Target, a BPSL0067 family protein from Betaproteobacteria: MWKKGARVKGNNSIRPGTAIATFDSRGKYYGHAAIYINQTAAGINVYDQWNGMPLHYRPIFFKGHGYVSNDGDQFYVIE

Starting antibody Fv (chains H: and L:, each numbered sequentially; target residues carry no prefix): VH: EVKLVESGPELKKPGETVKISCKASGFTFTDYSINWVKQAPGKGLKWMGWIDTEDGEPTYADDFKGRFAFSLETSASTAYLQINNLKNEDTATYFCARNEDGETYLAYWGQGTTLTVSS VL: DIVMTQAPATLSVTPGDRVSLSCRASQSIRSVLYWYQQKSHESPRLLLKYAKYLASGIPSRFSGSGSGSDFTLTINSVEPEDVGMYYCQNWNDDVLTFGGGTKLEIK

Predicted structure:
Amino acid sequence: MWKKGARVKGNNSIRPGTAIATFDSRGKYYGHAAIYINQTAAGINVYDQWNGMPLHYRPIFFKGHGYVSNDGDQFYVIE
Amino acid sequence: EVKLVESGPELKKPGETVKISCKASGFTFTDYSINWVKQAPGKGLKWMGWIDTEDGEPTYADDFKGRFAFSLETSASTAYLQINNLKNEDTATYFCARNEDGETYLAYWGQGTTLTVSS
Amino acid sequence: DIVMTQAPATLSVTPGDRVSLSCRASQSIRSVLYWYQQKSHESPRLLLKYAKYLASGIPSRFSGSGSGSDFTLTINSVEPEDVGMYYCQNWNDDVLTFGGGTKLEIK
């Protein structure tokens, strides 16, 4: 069972390859999961499957666009 | 159908100001950032930056920090590019563009606004 | 910042030719490389995503290859309608970068 860990945004301790995800108010996985690579001012660079594409490298931007899976502010380490 | 419709051609003199509009339809405007791209005559595409349509915060590429301002009119689903103190090198076609959901390629483009700056 | 270098600057071909356009990045960009076509007096159109995946509605004569820093767009059999500019594009470290472009023209 996945548990909500530390918030990703601004967290320099997260190692590349760490699993991250969005979680609901009960602390249960809800939405999207990805493999953390690093982060920049604009977002979290990840490997994930998105838009029907195979696993690929892309940013999940911090400035949300109203979607949980596209809002880097809402990602936490999976524990 | 996602559409981006830009304002018409502009003819200006050096030192003047221009404001180019990009009206969006077919998607929830505040869900996607709007990018601006410059193309000088006979030249390639140059990314100017983007504006977050949720909070209106712009990000400018290094070469466009200064005389260039991005803004929004959310109630009209419209993004704006303002260029102050126009120079001859501002002569170009300016495109607005939107990325595909969760991606960094520009899937949807406006038709471009041609700006001519001449004395 | 990443520098994207396209070659050749101009490519003059005969319809039916198999042609290749080069895009090189100044450092590894993994497969974060997109290709656009821009016909005269038109907006750019997305051709390929992530180096090799065709965008919706793009004919199968277009294909792409490469990873890391060296990428190729191939048109298997050029048609007269393929005349125009071709740009590669990357996103890296919050910066969107286009290559300088390759002009494809018919002899």
């Amino acid at each position: 069972m996945w548990k909500k860990g530390a918030r990703v945004k601004g967290n320099n301790s997260i190692r590349p390859g760490t699993a991250i995800a969005t979680f609901d108010s009960r602390g249960k996985y809800y939405g999207h999961a990805a493999i953390y690579i690093n982060q920049t001012a604009a977002g979290i660079n990840v490997y994930d499957q998105w838009n029907g594409m195979p696993l690929h490298y892309r940013p999940i931007f911090f400035k949300g666009h109203g979607y949980v899976s596209n809002d880097g502010d809402q990602f936490y380490v999976i524990e | 159908e996602v559409k981006l419709v830009e304002s018409g051609p502009e003819l200006k003199k050096p030192g003047e100001t221009v404001k180019i509009s990009c009206k969006a339809s077919g998607f929830t405007f505040t869900d996607y950032s709007i990018n601006w791209v410059k193309q000088a005559p006979g030249k390639g595409l140059k990314w100017m930056g983007w504006i977050d349509t949720e909070d209106g915060e712009p990000t400018y590429a290094d070469d466009f920090k200064g005389r260039f301002a991005f803004s929004l009119e959310t109630s009209a689903s419209t993004a704006y590019l303002q260029i102050n103190n126009l120079k001859n090198e501002d002569t170009a076609t300016y495109f607005c563009a939107r990325n595909e959901d969760g991606e960094t390629y520009l899937a949807y483009w406006g038709q471009g606004t041609t700006l001519t700056v001449s004395s | 910042d990443i520098v994207m270098t396209q070659a050749p600057a101009t490519l003059s071909v005969t319809p039916g030719d198999r042609v290749s356009l080069s895009c090189r990045a100044s450092q590894s960009i993994r497969s974060v490389l997109y290709w656009y076509q821009q016909k005269s007096h038109e907006s750019p159109r997305l051709l390929l995503k992530y180096a090799k995946y065709l965008a919706s509605g793009i004919p199968s004569r277009f294909s792409g290859s490469g990873s890391g820093s060296d990428f190729t767009l191939t048109i298997n059999s050029v048609e007269p309608e393929d005349v125009g500019m071709y740009y590669c594009q990357n996103w890296n470290d919050d910066v969107l970068t286009f290559g300088g472009g390759t002009k494809l023209e018919i002899k």

Every structure and binding outcome here comes from a computer model's assessment of the interface, not from measurement.

## Trial 1

H:T104P, in CDR-H3, improves predicted binding. Proline lies against P59 and F61 as threonine did, and its rigid, nonpolar ring may suit these rings better. The pose shifts: H:T30 gains a backbone hydrogen bond to K63 and H:D101 bonds to the backbone of H65 and G66, while H:G102 loses its bond to R58. This variant becomes the parent sequence for the next trial.

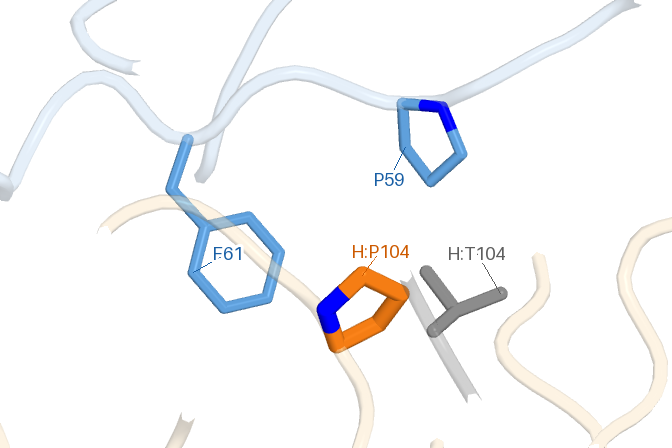
H:T104P beside P59 and F61, with the old side chain gray, the new one orange and target residues blue. The close-ups each come from a single predicted structure, whose polar contacts are dashed; the description keeps to bonds found in a majority of the models.

## Trial 2

L:D94Y, in CDR-L3, scores far below the parent sequence. Aspartate hydrogen-bonds to T40 and the backbone of A41 and A42, whereas tyrosine only rests against A42, and the pose moves. A bulky ring probably cannot replace a small carboxylate at this loop's backbone. L:D94 stays.

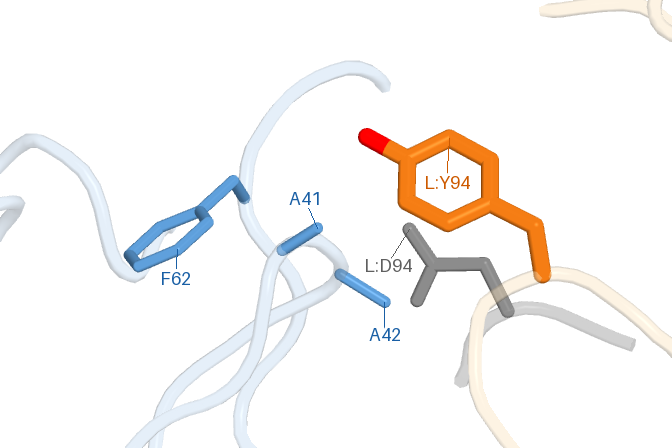
L:D94Y near A41, A42 and F62, with the old binder overlaid on the new pose.

## Trial 3

With L:D94R, predicted binding is greatly reduced, and the model cannot place the antibody reliably. Arginine is long, positive and a hydrogen-bond donor, so it is unlikely to reproduce aspartate's hold on T40, A41 and A42. The parent sequence stands.

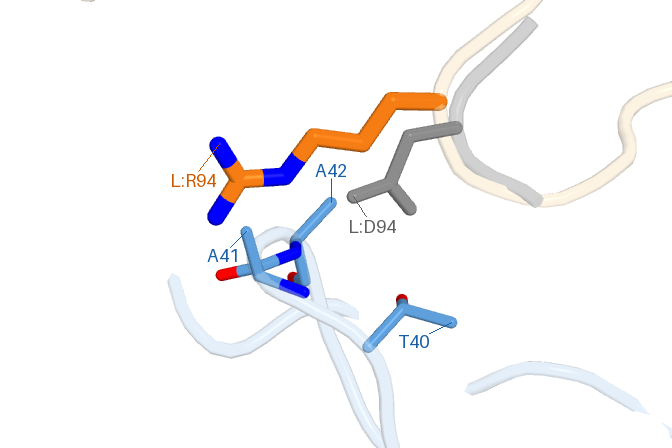
L:D94R near T40, A41 and A42, overlaid on the earlier design's pose.

## Trial 4

Combining H:D52E and H:E54Y in CDR-H2 with L:R30S in CDR-L1 gives a much poorer predicted binder. H:E52 keeps the charge but loses aspartate's salt bridge to K63, although H:Y54 makes fuller contact with that lysine. Serine gives up arginine's hydrogen bond to Y47 and its contact with Y57. The pose shifts, and the blame cannot be divided among the substitutions. None is kept.

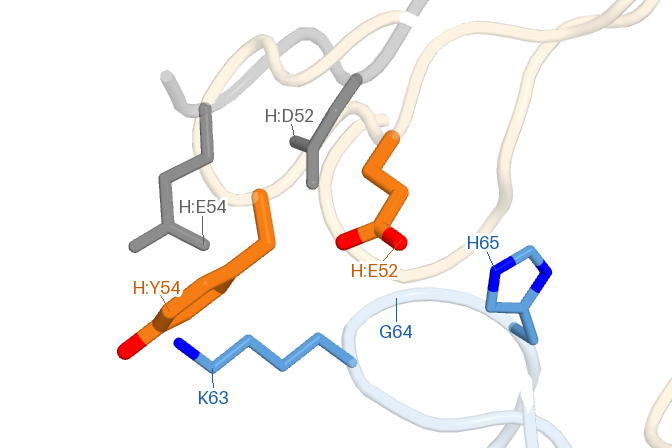
H:D52E and H:E54Y beside K63, G64 and H65.

## Trial 5

The reversion H:P104T, together with L:R30H and L:D94E, scores below the parent sequence. Threonine touches F61 but no longer P59, and histidine keeps Y57 without bonding to Y47. Glutamate meets A42 but makes none of aspartate's hydrogen bonds. In the altered pose, the H:D52 salt bridge also disappears. Any of these losses could contribute, and the set is dropped.

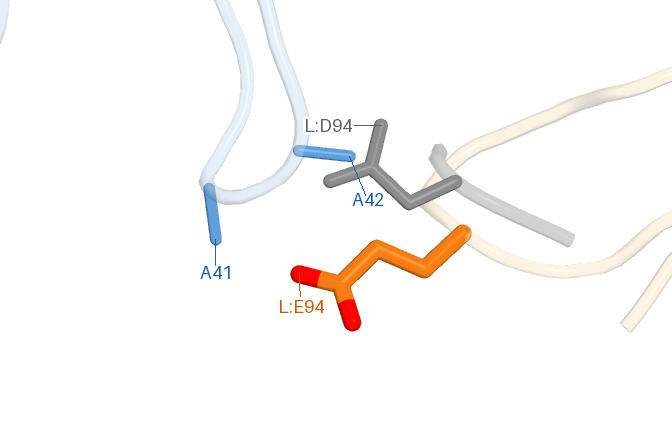
L:D94E near A41 and A42, with the old binder overlaid on the new pose.

## Trial 6

Predicted binding falls sharply with H:D31R (CDR-H1), H:W50Y (CDR-H2) and L:D94F. In the parent sequence, H:D31 contacts H65 and H:W50 covers A42 and F61. The variant has no dependable pose, so its contacts are unknown. Phenylalanine's side chain cannot hydrogen-bond as L:D94 does, making it a plausible but unproven cause. Nothing carries forward.

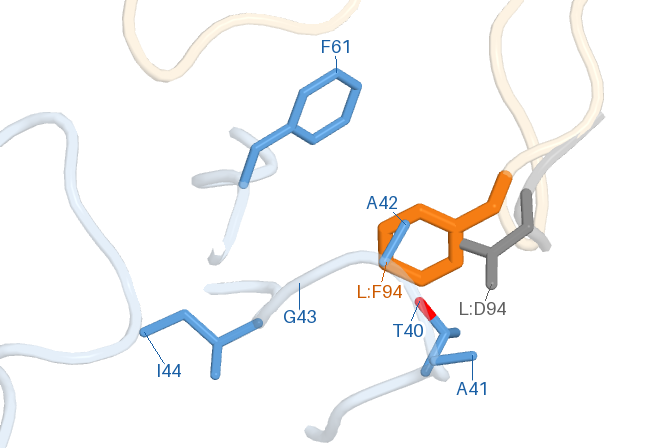
L:D94F near T40 to I44 and F61, overlaid on the earlier design's pose.

## Trial 7

H:S33M, in CDR-H1, leaves predicted binding essentially unchanged. Serine only grazes K63, while the longer methionine settles against it. Extra nonpolar contact with this lysine seems to add little, and the parent sequence keeps serine.

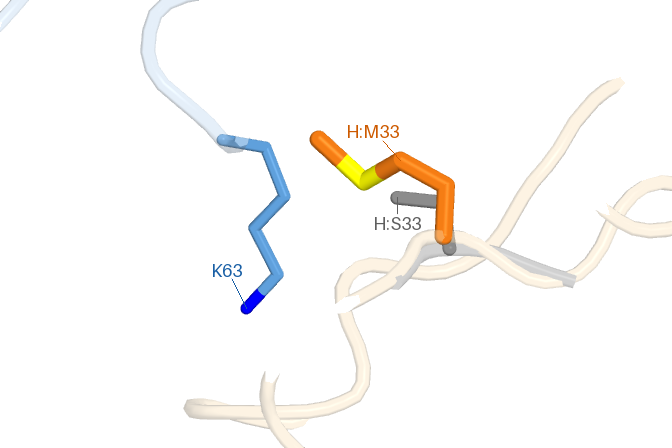
H:S33M beside K63.

## Trial 8

The variant with H:E54P, L:Y50K (CDR-L2) and L:D94E is a far poorer predicted binder, and its placement is uncertain. H:E54 hardly reaches K63, but L:Y50 spreads across M53, H56, R58 and P59. Lysine would remove that aromatic surface and bring positive charge near R58, though the other substitutions could matter as much. All are discarded.

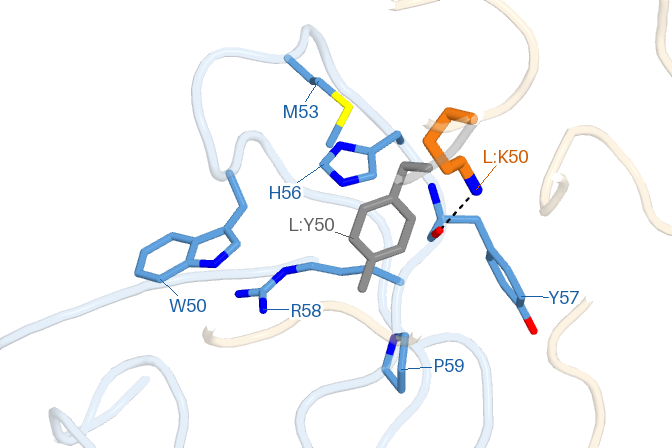
L:Y50K with the target's W50, M53 and H56 to P59.

## Trial 9

H:P104F reduces predicted binding. Phenylalanine keeps proline's contacts with P59 and F61 and extends to A42 and I60, but L:W91 in CDR-L3 loses contact with F61. The larger ring may crowd its neighbor, and it also gives up proline's backbone constraint. Proline remains.

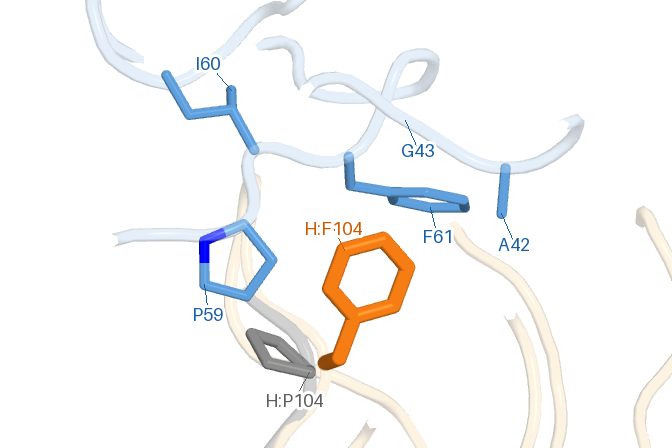
H:P104F among A42, G43, P59, I60 and F61.

## Trial 10

L:R30L scores below the parent sequence. Leucine still leans on Y57 but cannot make arginine's hydrogen bond to Y47, suggesting that a long side chain with a polar tip fits better. Farther away, heavy-chain hydrogen bonds to F61, K63 and H65 are lost, while one to R58 returns. Leucine is not adopted.

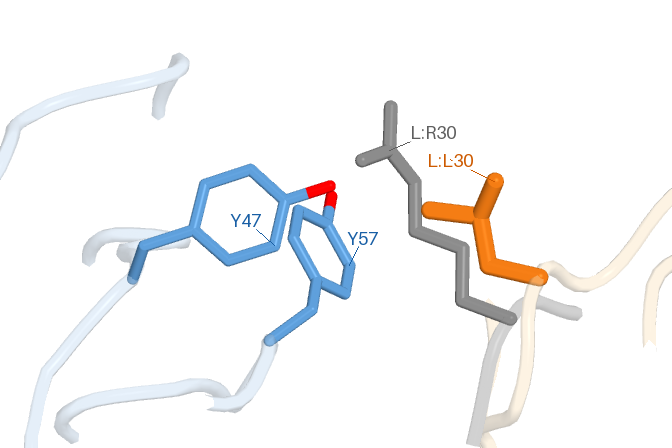
L:R30L beside Y47 and Y57.

## Trial 11

H:E103Q, in CDR-H3, is a better predicted binder. Glutamate contacts the target's W50 and forms a salt bridge with R58. Glutamine stays against both and trades the ion pair for a hydrogen bond to the P59 backbone. Its amide can donate to a backbone carbonyl, which a carboxylate cannot, and may be less costly to bury. This becomes the parent sequence.

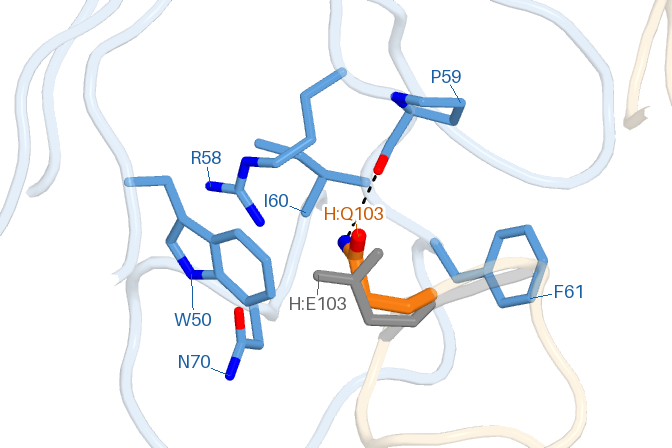
H:E103Q among the target's W50, R58 to F61 and N70.

## Trial 12

Predicted binding is improved by H:S33N, L:R30K and L:Y53V (CDR-L2) together. Asparagine makes fuller contact with K63 than serine did. Lysine preserves the positive charge and the Y57 contact, arginine's bond to Y47 being already absent in this parent sequence. Valine keeps M53 but lets go of P54, and nearby L:Y50 now reaches the target's W50. No substitution can be credited alone, and all three enter the parent sequence.

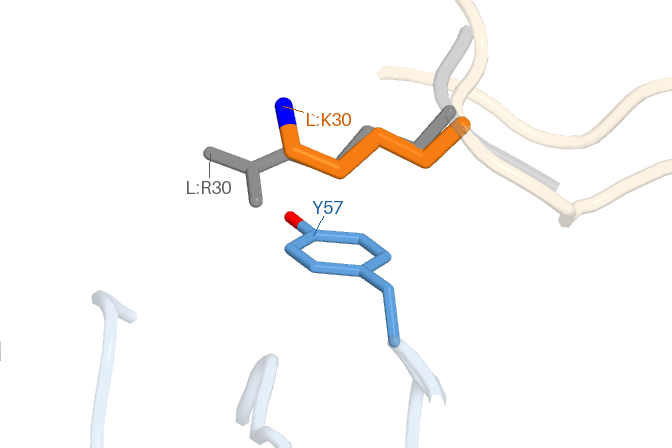
L:R30K beside Y57.

## Trial 13

H:D31F, H:T53R (CDR-H2) and L:S31P (CDR-L1) make a poorer predicted binder. Phenylalanine retains the H65 contact, and proline loses serine's faint touch on H56 and Y57. Arginine hydrogen-bonds to the backbone of K63, which threonine only brushed, but H:T30 loses its own bond there and H:D52 has less contact with the lysine. The new interaction may simply displace existing ones, although its effect is not isolated. The parent sequence is retained.

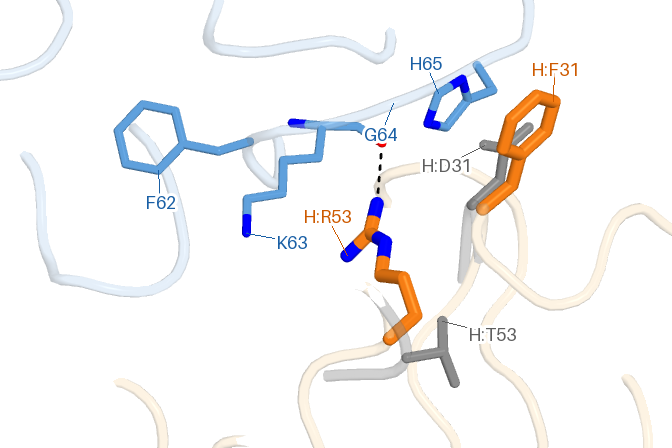
H:T53R and H:D31F along F62 to H65.

## Trial 14

Together, H:N33A, the reversion H:Q103E and L:D94E score far below the parent sequence. As the pose shifts, H:A33 trades the K63 contact for a backbone bond with G64, and H:E103 loses the bond to P59 and most contact with the target's W50. L:E94 still bonds to the A41 and A42 backbone but misses T40, and the H:D52 salt bridge breaks. The longer acid may hold that loop only at a cost elsewhere, but the causes are entangled. None is carried forward.

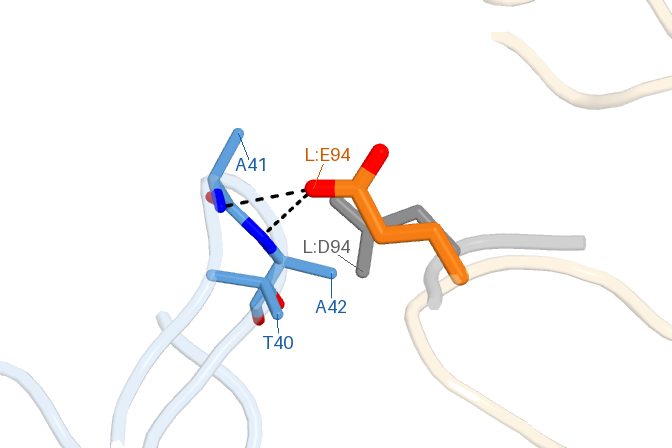
L:D94E beside T40, A41 and A42.

## Trial 15

With H:D101S, in CDR-H3, predicted binding is about the same. Serine has less contact with H65 than aspartate but preserves the hydrogen bond to its backbone, so the negative charge appears dispensable. The parent sequence keeps aspartate.

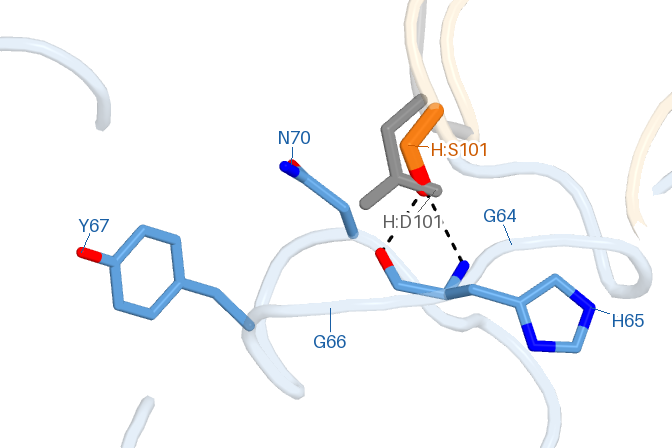
H:D101S beside G64 to Y67 and N70.

## Trial 16

H:D101L with L:V53W and L:W91M reduces predicted binding. Leucine loses the H65 hydrogen bond and lies against N70 instead. L:W53 adds P54 to the M53 contact, and L:M91 still meets P59 and F61, though without an aromatic ring. Contacts from H:D31 to H65, H:N99 to F61 and L:Y50 to the target's W50 also vanish. The missing hydrogen bond is one possible cause among several, and the set is rejected.

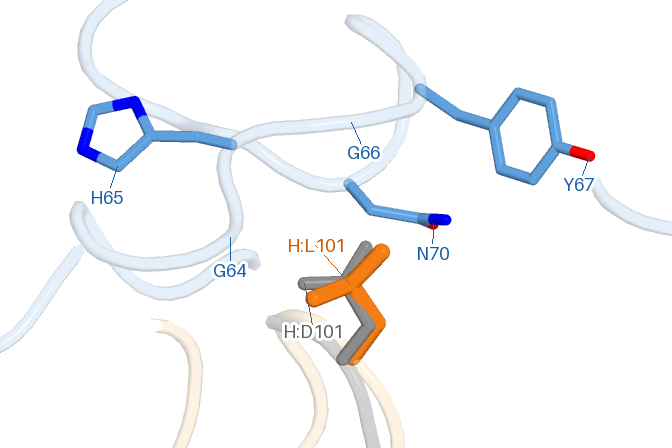
H:D101L beside G64 to Y67 and N70.

## What the predictions favor

The best design comes from trial 12 and carries H:S33N, H:E103Q, H:T104P, L:R30K and L:Y53V. It is a far better predicted binder than the start, with a confidently modelled interface.

Final sequence: VH: EVKLVESGPELKKPGETVKISCKASGFTFTDYNINWVKQAPGKGLKWMGWIDTEDGEPTYADDFKGRFAFSLETSASTAYLQINNLKNEDTATYFCARNEDGQPYLAYWGQGTTLTVSS VL: DIVMTQAPATLSVTPGDRVSLSCRASQSIKSVLYWYQQKSHESPRLLLKYAKVLASGIPSRFSGSGSGSDFTLTINSVEPEDVGMYYCQNWNDDVLTFGGGTKLEIK

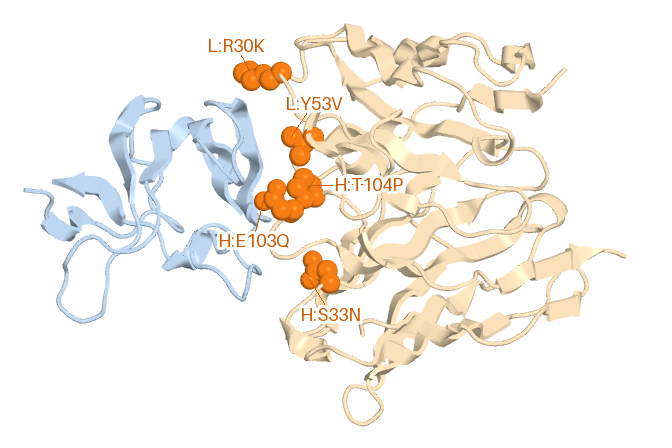
The whole final complex, with the target pale blue, the binder pale orange and side chains that differ from the start as orange spheres.

Along the strand from H56 to F61, the predictions favor compact proline at H:104 and a neutral amide at H:103 that bonds to the P59 backbone. H:W50, L:Y50 and L:W91 supply the surrounding aromatic surface, though none is tested alone. Y57 is met by a long, basic side chain at L:30, and valine at L:53 is enough to contact M53.

The flanking loops appear to want short, polar partners. The clearest case is aspartate at L:94, bonding to T40, A41 and A42: every variant that replaces it scores lower. H:D52 provides the salt bridge to K63, and either aspartate or serine at H:101 can bond to the H65 backbone.

The predictions argue against bulky or positive residues at L:94, phenylalanine at H:104 and leucine at L:30. Lengthening the acids at L:94 or H:52 also looks risky, though that evidence comes only from combinations. Added contact is not enough by itself, especially where it displaces a neighbor or costs a hydrogen bond.